# Minibinder substitutions against a Weissella DUF1934 protein

The target was a DUF1934 domain-containing protein from Weissella, possibly a single domain of it.

Target sequence: MLQKITIMLTNTIQQADTTEVFTFDEPGTLSVINDHTYLRFTETAPVKTPVTVKINPDHTLMITRNGQSKLQLTLNPTIPTVTHYHTPLGVINMTVQTDQTIIHLDQGIIWARYTLYQGDDLVGQYTFDLNFK

Starting binder sequence: MKTIDVSYLYVIEGEENGEEEEISFSYWLDNVEIKSEEEAKKIVKEAKKEMEEEFEEFLKQVMENLGLKREELEITLEDEDVYIIDEDGEELN

Folding the sequences together gives this model.
């Protein structure tokens, strides 16, 4: 079963001494396949980037960005995960430490705070604040 | 140990009530350890099969939602990539 939804997403990116905030208000879809919930939409700026948010039955959260750069983040508050960040200039290996997730699908809330590392080096801290209706 | 990442992107385009609709389907498999080229080929084949099955189910739901037949949609596989990453984290080729 597929539903058309409206995605309201605020990404907050804290790297070094800077903070950037990107806000999207986009149409999207919600589908459920084999007890996994999928939200799909496209971020329109700065570069058009298809995004999939997958919520597993165990409430781990996966965010896949498949544009000019490609990234799959597995957000699990109980264990660090690893991702390959594919850029036009090469691959960056990163560790994802998930600080917190809040998921209330019945209220249209998907929220996560996570930290990215390259080796022992802190890359940045991120807040993924998604509401849908 | 070498690893493999596999990526697919379909884009579905159509019209609903005189407005253009564009819907994307992404599939991504990452960090799968491989011992050989034969194992990599097997993983790619299995990933493609799983992706196509998921895509066909998603496409059925899109067609039902928009009230459109498959032939009324433009379906493009815009991304199909396989990445082999060595023990040092460097992409091969």
């Amino acid at each position: 079963m597929l539903q058309k939804i409206t995605i309201m997403l605020t990404n907050t990116i804290q790297q070094a001494d800077t903070t950037e905030v990107f806000t999207f208000d986009e149409p999207g879809t919600l589908s459920v396949i084999n007890d996994h919930t999928y939200l799909r939409f496209t971020e329109t700026a700065p570069v058009k980037t298809p995004v999939t948010v997958k919520i597993n039955p165990d409430h781990t959260l996966m965010i896949t960005r498949n544009g000019q750069s490609k990234l799959q983040l597995t957000l699990n508050p109980t264990i660090p995960t690893v991702t390959h960040y594919h850029t036009p200039l090469g691959v960056i290996n990163m560790t994802v430490q998930t600080d917190q997730t809040i998921i209330h699908l019945d209220q249209g809330i998907i929220w996560a705070r996570y930290t990215l590392y390259q080796g022992d080096d802190l890359v940045g801290q991120y807040t993924f604040d998604l509401n849908f209706k | 140990m070498k690893t493999i990442d596999v990526s697919y992107l379909y884009v579905i385009e159509g019209e609903e009530n005189g407005e253009e609709e564009e819907i994307s389907f992404s599939y991504w498999l990452d960090n799968v350890e491989i011992k050989s080229e034969e194992e990599a080929k097997k993983i790619v084949k299995e990933a493609k099969k799983e992706m196509e099955e998921e895509f066909e189910e998603f496409l059925k739901q899109v067609m039902e939602n928009l009230g459109l037949k498959r032939e009324e949609l433009e379906i493009t596989l815009e991304d199909e990539d396989v990445y082999i990453i060595d023990e040092d984290g460097e992409e091969l080729n």

Every structure and binding outcome here came from computation rather than experiment.

## 1. Asn31Tyr

Asn31Tyr made little difference to predicted binding and was not kept. In a binder loop, asparagine had rested against the target's His84, and the larger tyrosine also reached Val82 and Thr83. Neighboring hydrogen bonds rearranged, but the broader contact brought no net benefit.

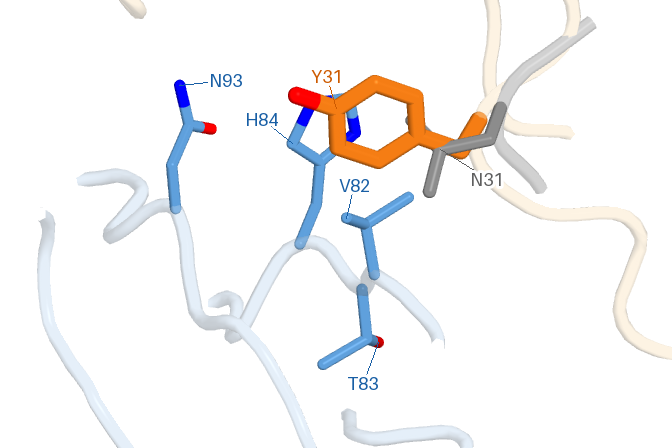
Asn31Tyr with target Val82, Thr83, His84 and Asn93, showing the old side chain in gray, the new one in orange and target residues in blue. In every panel, a dashed line is a polar contact in that particular model; some don't hold up in repeat predictions, and the text doesn't count them.

## 2. Tyr8Phe, Ile23Lys and Asp30His

The mutant carrying Tyr8Phe, Ile23Lys and Asp30His was predicted to perform worse than the running best and was dropped. Histidine replaced the loop aspartate's hydrogen bond to target Gln72 with packing on Gln72, Thr83 and His84 and a bond to the His84 backbone. On the binder's strands, Phe8 gained a backbone bond to target Asn66, and Lys23 met Thr29. Weakened helix contacts with target Met1, Leu2 and Ile33 may have outweighed these additions.

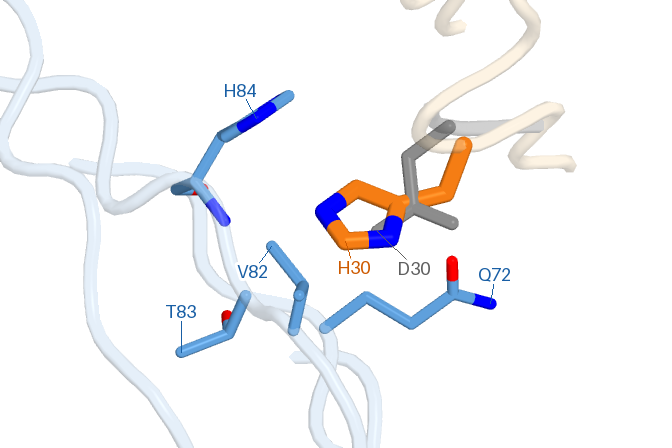
Asp30His with target Gln72, Val82, Thr83 and His84.

## 3. Asp30Ser

With Asp30Ser introduced, modelled affinity held steady, and the running best stood. The short serine lost the hydrogen bond to target Gln72 and only grazed Gln72 and His84, suggesting that this bond was dispensable.

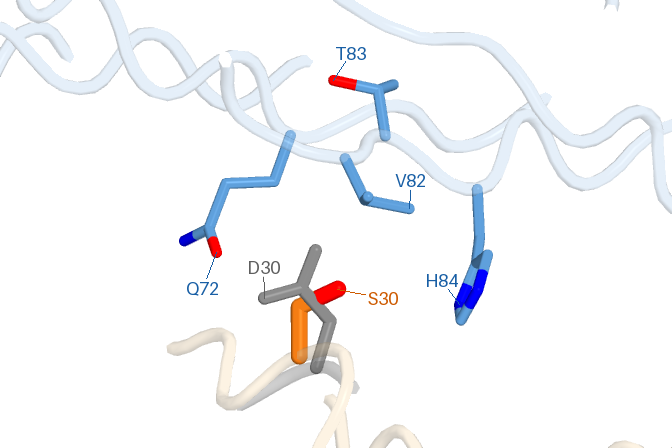
Asp30Ser with target Gln72, Val82, Thr83 and His84.

## 4. Glu22Tyr, Glu54Ala and Tyr83His

Built from the running best with Glu22Tyr, Glu54Ala and Tyr83His, this mutant was the weaker predicted binder and was discarded. On the second strand, Tyr22 exchanged a salt bridge to target Lys48 for packing on Thr42. On the third, His83 still touched target His86 but lost tyrosine's hydrogen bond to Lys70. Ala54 removed only faint helix contacts. Losing polar partners for the target's lysines plausibly mattered, though no substitution was isolated.

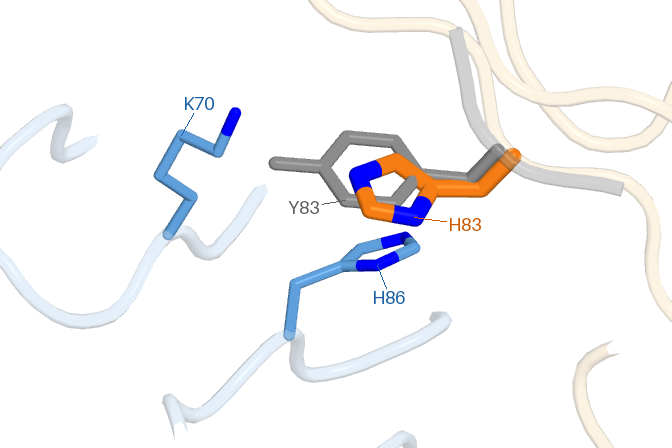
Tyr83His with target Lys70 and His86.

## 5. Asp5Ser, Glu21Ser and Ile85Asn

Computed binding after Asp5Ser, Glu21Ser and Ile85Asn was far worse than that of the running best, which was retained. Asp5, on the binder's first strand, had hydrogen-bonded to target His84 and His86, while Ile85 on the third had packed against His84. Their replacements hardly reached this patch. Ser21 also gave up a salt bridge to target Lys4. The loosened hold on the histidines was a likely cause.

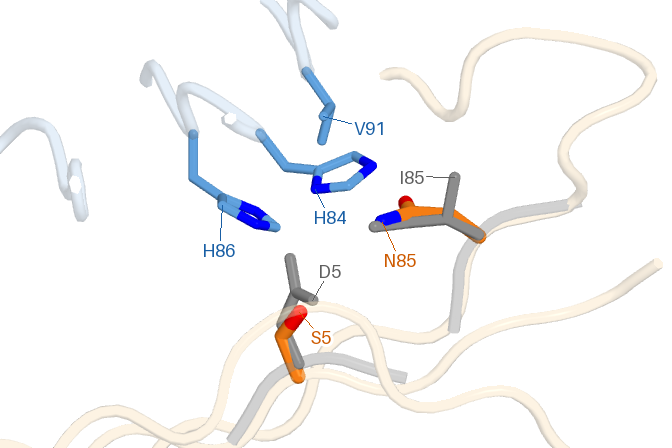
Ile85Asn and Asp5Ser with target His84, His86 and Val91.

## 6. Ile23Ser, Asp81Trp and Ile85His

Ile23Ser, Asp81Trp and Ile85His together probably made a far worse binder, according to the prediction, and were not kept. Ser23 lost a marginal contact with target Thr29. Trp81 traded a salt bridge to target Lys70 for packing on Lys70 and His86, and His85 stayed against His84 while bonding to Asn93. Binder Asp5 lost its bond to His86, so the new rings may have disturbed the polar contacts nearby.

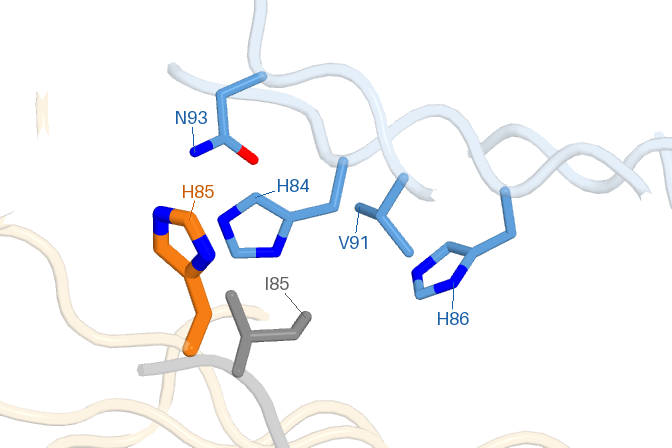
Ile85His with target His84, His86, Val91 and Asn93.

## 7. Gly89Lys

Gly89Lys was a non-event for predicted binding and was left out. This loop glycine had only brushed target Val91 and Asn93, and lysine found no lasting partner. Binder Glu87 picked up hydrogen bonds to target His84 and Asn93 without evident benefit.

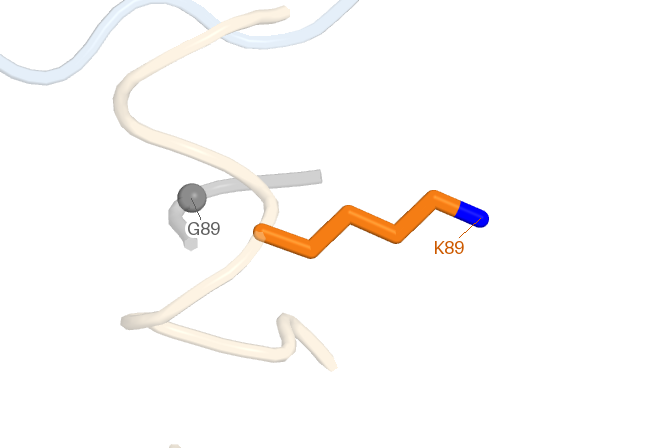
Gly89Lys with the old binder superposed on the new pose and no target residue near enough to draw.

## 8. Glu16Ser

Against the target, the Glu16Ser mutant was modelled to perform on par with the running best, which stayed. Serine abolished a first-strand salt bridge to target Lys4. That pairing apparently contributed little, as is common for exposed charges that water can solvate.

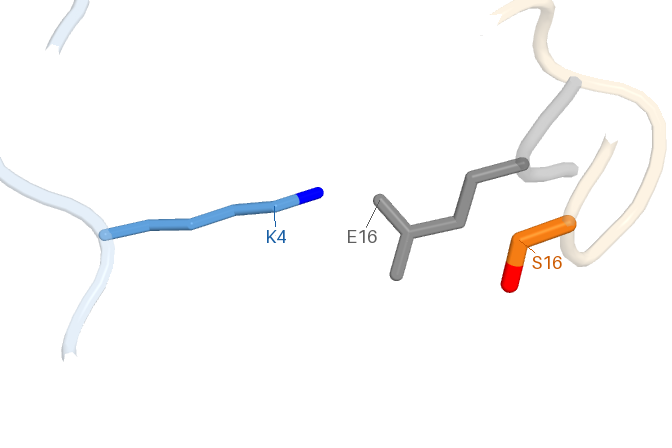
Glu16Ser with target Lys4.

## 9. Gln61Trp

With Gln61Trp introduced, predicted affinity fell sharply, and the mutant was dropped. From the binder's helix, glutamine had packed against target Met1 and Leu2 and hydrogen-bonded to their backbone. Tryptophan kept only the Leu2 packing, and other helix contacts with target Ile33 and Lys4 disappeared. A slender amide seemed better suited to this exposed backbone than a bulky ring.

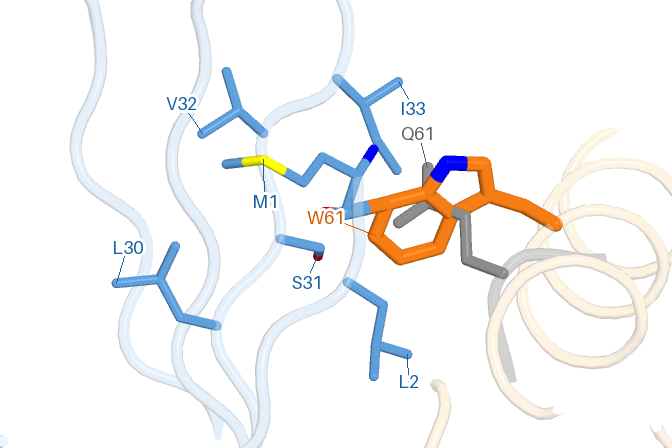
Gln61Trp with target Met1, Leu2, Leu30, Ser31, Val32 and Ile33.

## 10. Glu91Leu

The Glu91Leu mutant was the stronger predicted binder and became the running best. Both side chains at this loop position only skimmed target Val91, so the contacts did not explain the gain. Leucine may simply have been a more compatible neighbor for valine than a charged group was.

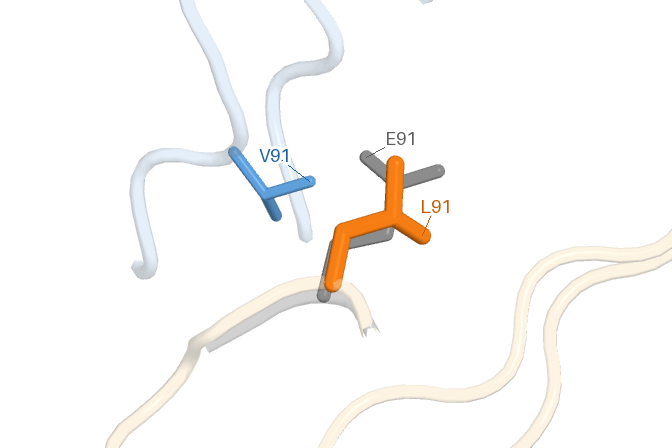
Glu91Leu with target Val91.

## 11. Asp30Tyr

Modelled binding after Asp30Tyr was worse than that of the running best, so aspartate stayed. In the running best it hydrogen-bonded to target Thr83, whereas tyrosine lay against Gln72. Since serine had been tolerated and histidine had appeared in a weaker mutant, bulk was a likelier problem than the missing charge.

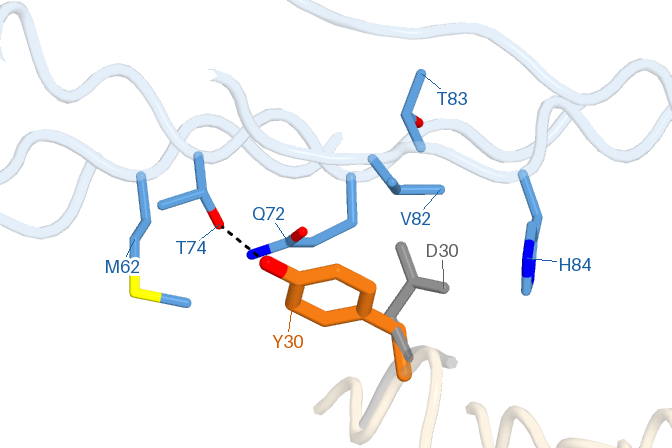
Asp30Tyr with target Met62, Gln72, Thr74, Val82, Thr83 and His84.

## 12. Glu57Phe, Phe58Met and Gln61Gly

Glu57Phe, Phe58Met and Gln61Gly, all in the helix, gave what was computed to be a worse binder and were not adopted. Phe57 preserved contact with target Ile33, but Met58 largely withdrew from Leu2 and Arg40. Gly61 lost the packing on target Met1 and Leu2 and the bonds to the Leu2 and Val32 backbone. Either retreat could have contributed, as could glycine's tendency to destabilize helices.

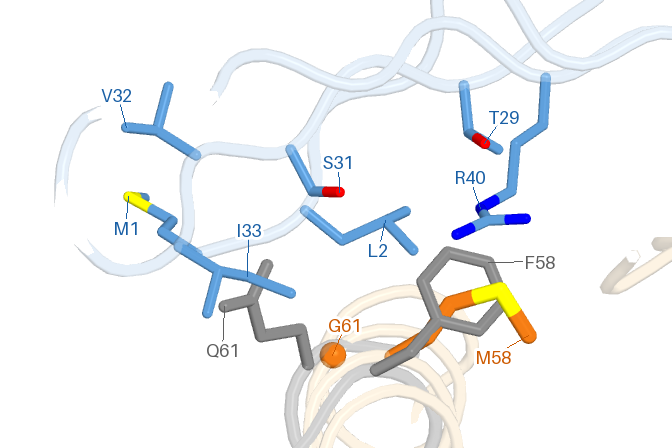
Phe58Met and Gln61Gly with target Met1, Leu2, Thr29, Ser31, Val32, Ile33 and Arg40.

## 13. Asp5Val

Asp5Val was a large loss for predicted binding and was rejected. Aspartate had both packed against and hydrogen-bonded to target His84 and His86. With valine, whose side chain cannot form such bonds, the binder could no longer be placed reliably. This lone substitution pointed to Asp5 as an anchor, consistent with the earlier serine-containing mutant.

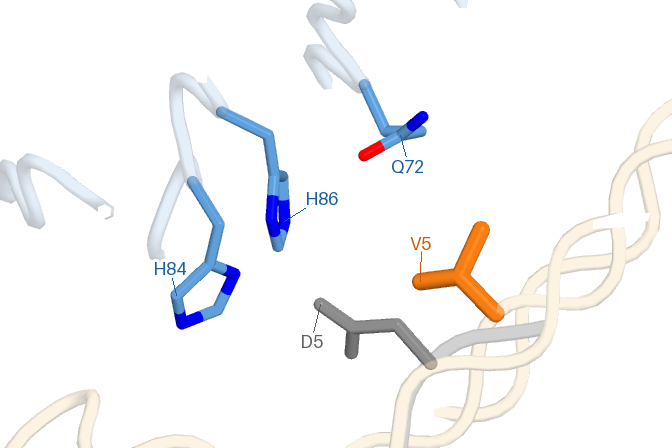
Asp5Val with target Gln72, His84 and His86.

## 14. Trp28Phe

The Trp28Phe mutant outperformed the running best in the prediction and replaced it, with Leu91 retained. On the second strand, tryptophan had lain against target Thr64, Lys70, Gln72 and His86. Phenylalanine exchanged Lys70 for Leu71 and added a backbone hydrogen bond to Gln72, while binder Asp30 bonded to the target's His84 backbone. The smaller side chain may have let the main chains settle closer.

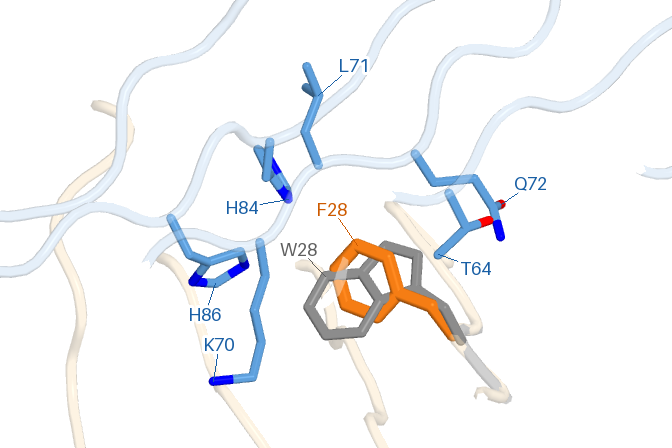
Trp28Phe with target Thr64, Lys70, Leu71, Gln72, His84 and His86.

## 15. Glu16Arg

With Glu16Arg introduced, computed affinity was essentially unchanged, and glutamate was kept. Arginine replaced the salt bridge to target Lys4 with a nearby like charge. Along with the serine result, this suggested that charge at position 16 mattered little.

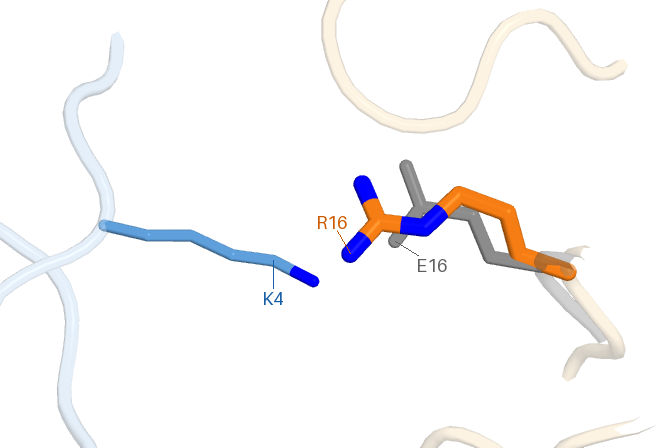
Glu16Arg with target Lys4.

## 16. Val62Pro

Made from the running best, Val62Pro was the weaker modelled binder and was set aside. Valine had made only glancing contact with target Leu2, and proline made no steady contact. Packing on target Pro50 and salt bridges to Lys4 were also lost, despite new contacts elsewhere. Proline lacks the backbone NH that a helix needs, so it may have distorted the binder.

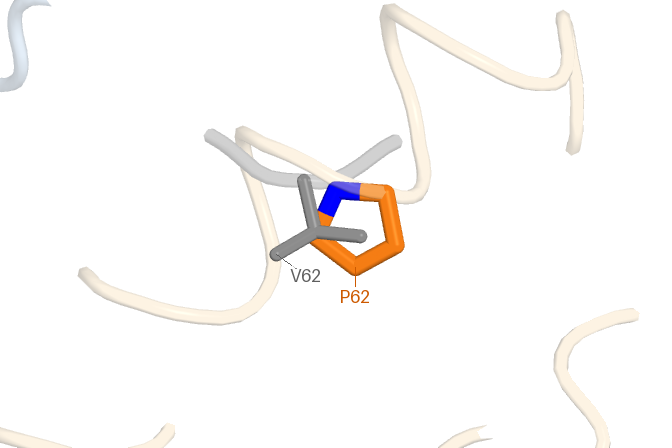
Val62Pro with the old binder superposed on the new pose and no target residue within drawing range.

## 17. Phe58Trp

Predicted binding after Phe58Trp was worse than that of the running best, which stood. The helix phenylalanine had touched both target Leu2 and Arg40, but tryptophan retained only Arg40. Methionine had also lost packing here, so phenylalanine's size and shape appeared the best match.

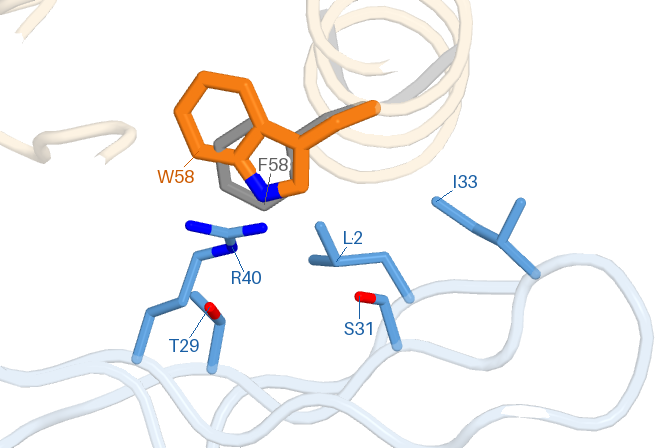
Phe58Trp with target Leu2, Thr29, Ser31, Ile33 and Arg40.

## 18. Ser24Phe, Phe28Met and Val62Leu

Ser24Phe, Phe28Met and Val62Leu together gave a better predicted binder, which became the running best. On the second strand, Phe24 extended serine's contact with target Pro50 to Lys48. Flexible Met28 kept Thr64 and Gln72, including the backbone bond, and exchanged Leu71 and His86 for Asn66 and Lys70. Helix-compatible Leu62 packed on target Leu2, which valine had scarcely reached. Better nonpolar packing was a plausible explanation, but the credit could not be divided.

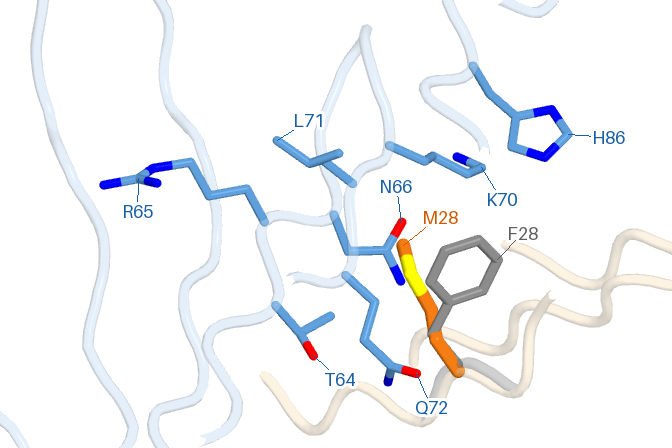
Phe28Met with target Thr64, Arg65, Asn66, Lys70, Leu71, Gln72 and His86.

## 19. Asp5Asn, Glu22Asp and Phe25Asp

Asp5Asn, Glu22Asp and Phe25Asp amounted to a large loss for modelled binding and were discarded. Asn5 touched target His86 but bonded to neither it nor His84, and the shorter Asp22 lost the salt bridge to Lys48. Asp25 replaced aromatic packing on target Arg40 with a salt bridge, while binder Ser26 lost its backbone bond to that arginine. The result fitted a need for aspartate at position 5, though the other substitutions may have contributed.

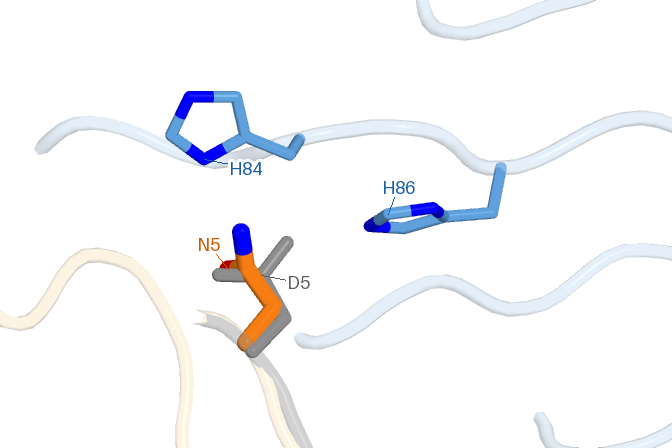
Asp5Asn with target His84 and His86.

## Final design and target preferences

The best design came from mutant 18 and differed from the start by Ser24Phe, Trp28Met, Val62Leu and Glu91Leu. Its predicted binding was far better than the starting binder's, and its interface was modelled with confidence.

Final sequence: MKTIDVSYLYVIEGEENGEEEEIFFSYMLDNVEIKSEEEAKKIVKEAKKEMEEEFEEFLKQLMENLGLKREELEITLEDEDVYIIDEDGELLN

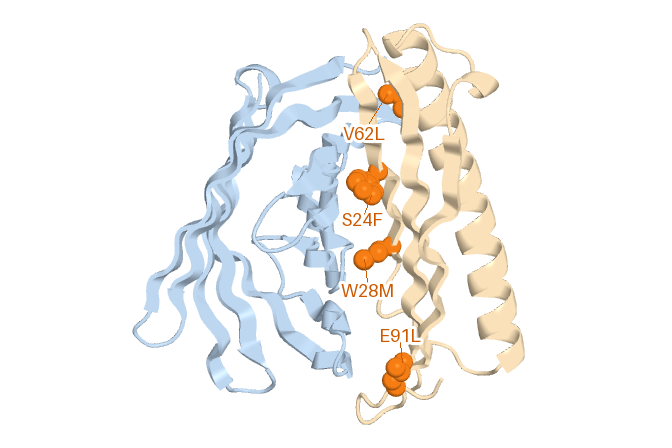
The final complex, with the target in pale blue, the binder in pale orange and side chains differing from the start as orange spheres.

The predictions favored aspartate at binder position 5, bonded to target His84 and His86 and flanked by Tyr83 and Ile85. On the helix, they favored Gln61 against the target's exposed backbone and Phe58 against Leu2 and Arg40. Position 28 did better with a nonpolar side chain smaller than tryptophan and a backbone bond to target Gln72. Leu91 helped by itself, whereas Phe24, Met28 and Leu62 were supported only as a group.

Binder Glu22, Phe25 and Asp79 met target Lys48, Arg40 and Lys70, respectively, but their individual worth was untested. Positions 16, 31 and 89 tolerated the changes tried. The predictions argued against replacing Asp5 or Gln61, placing rings at position 30, enlarging Phe58 or putting proline in the helix.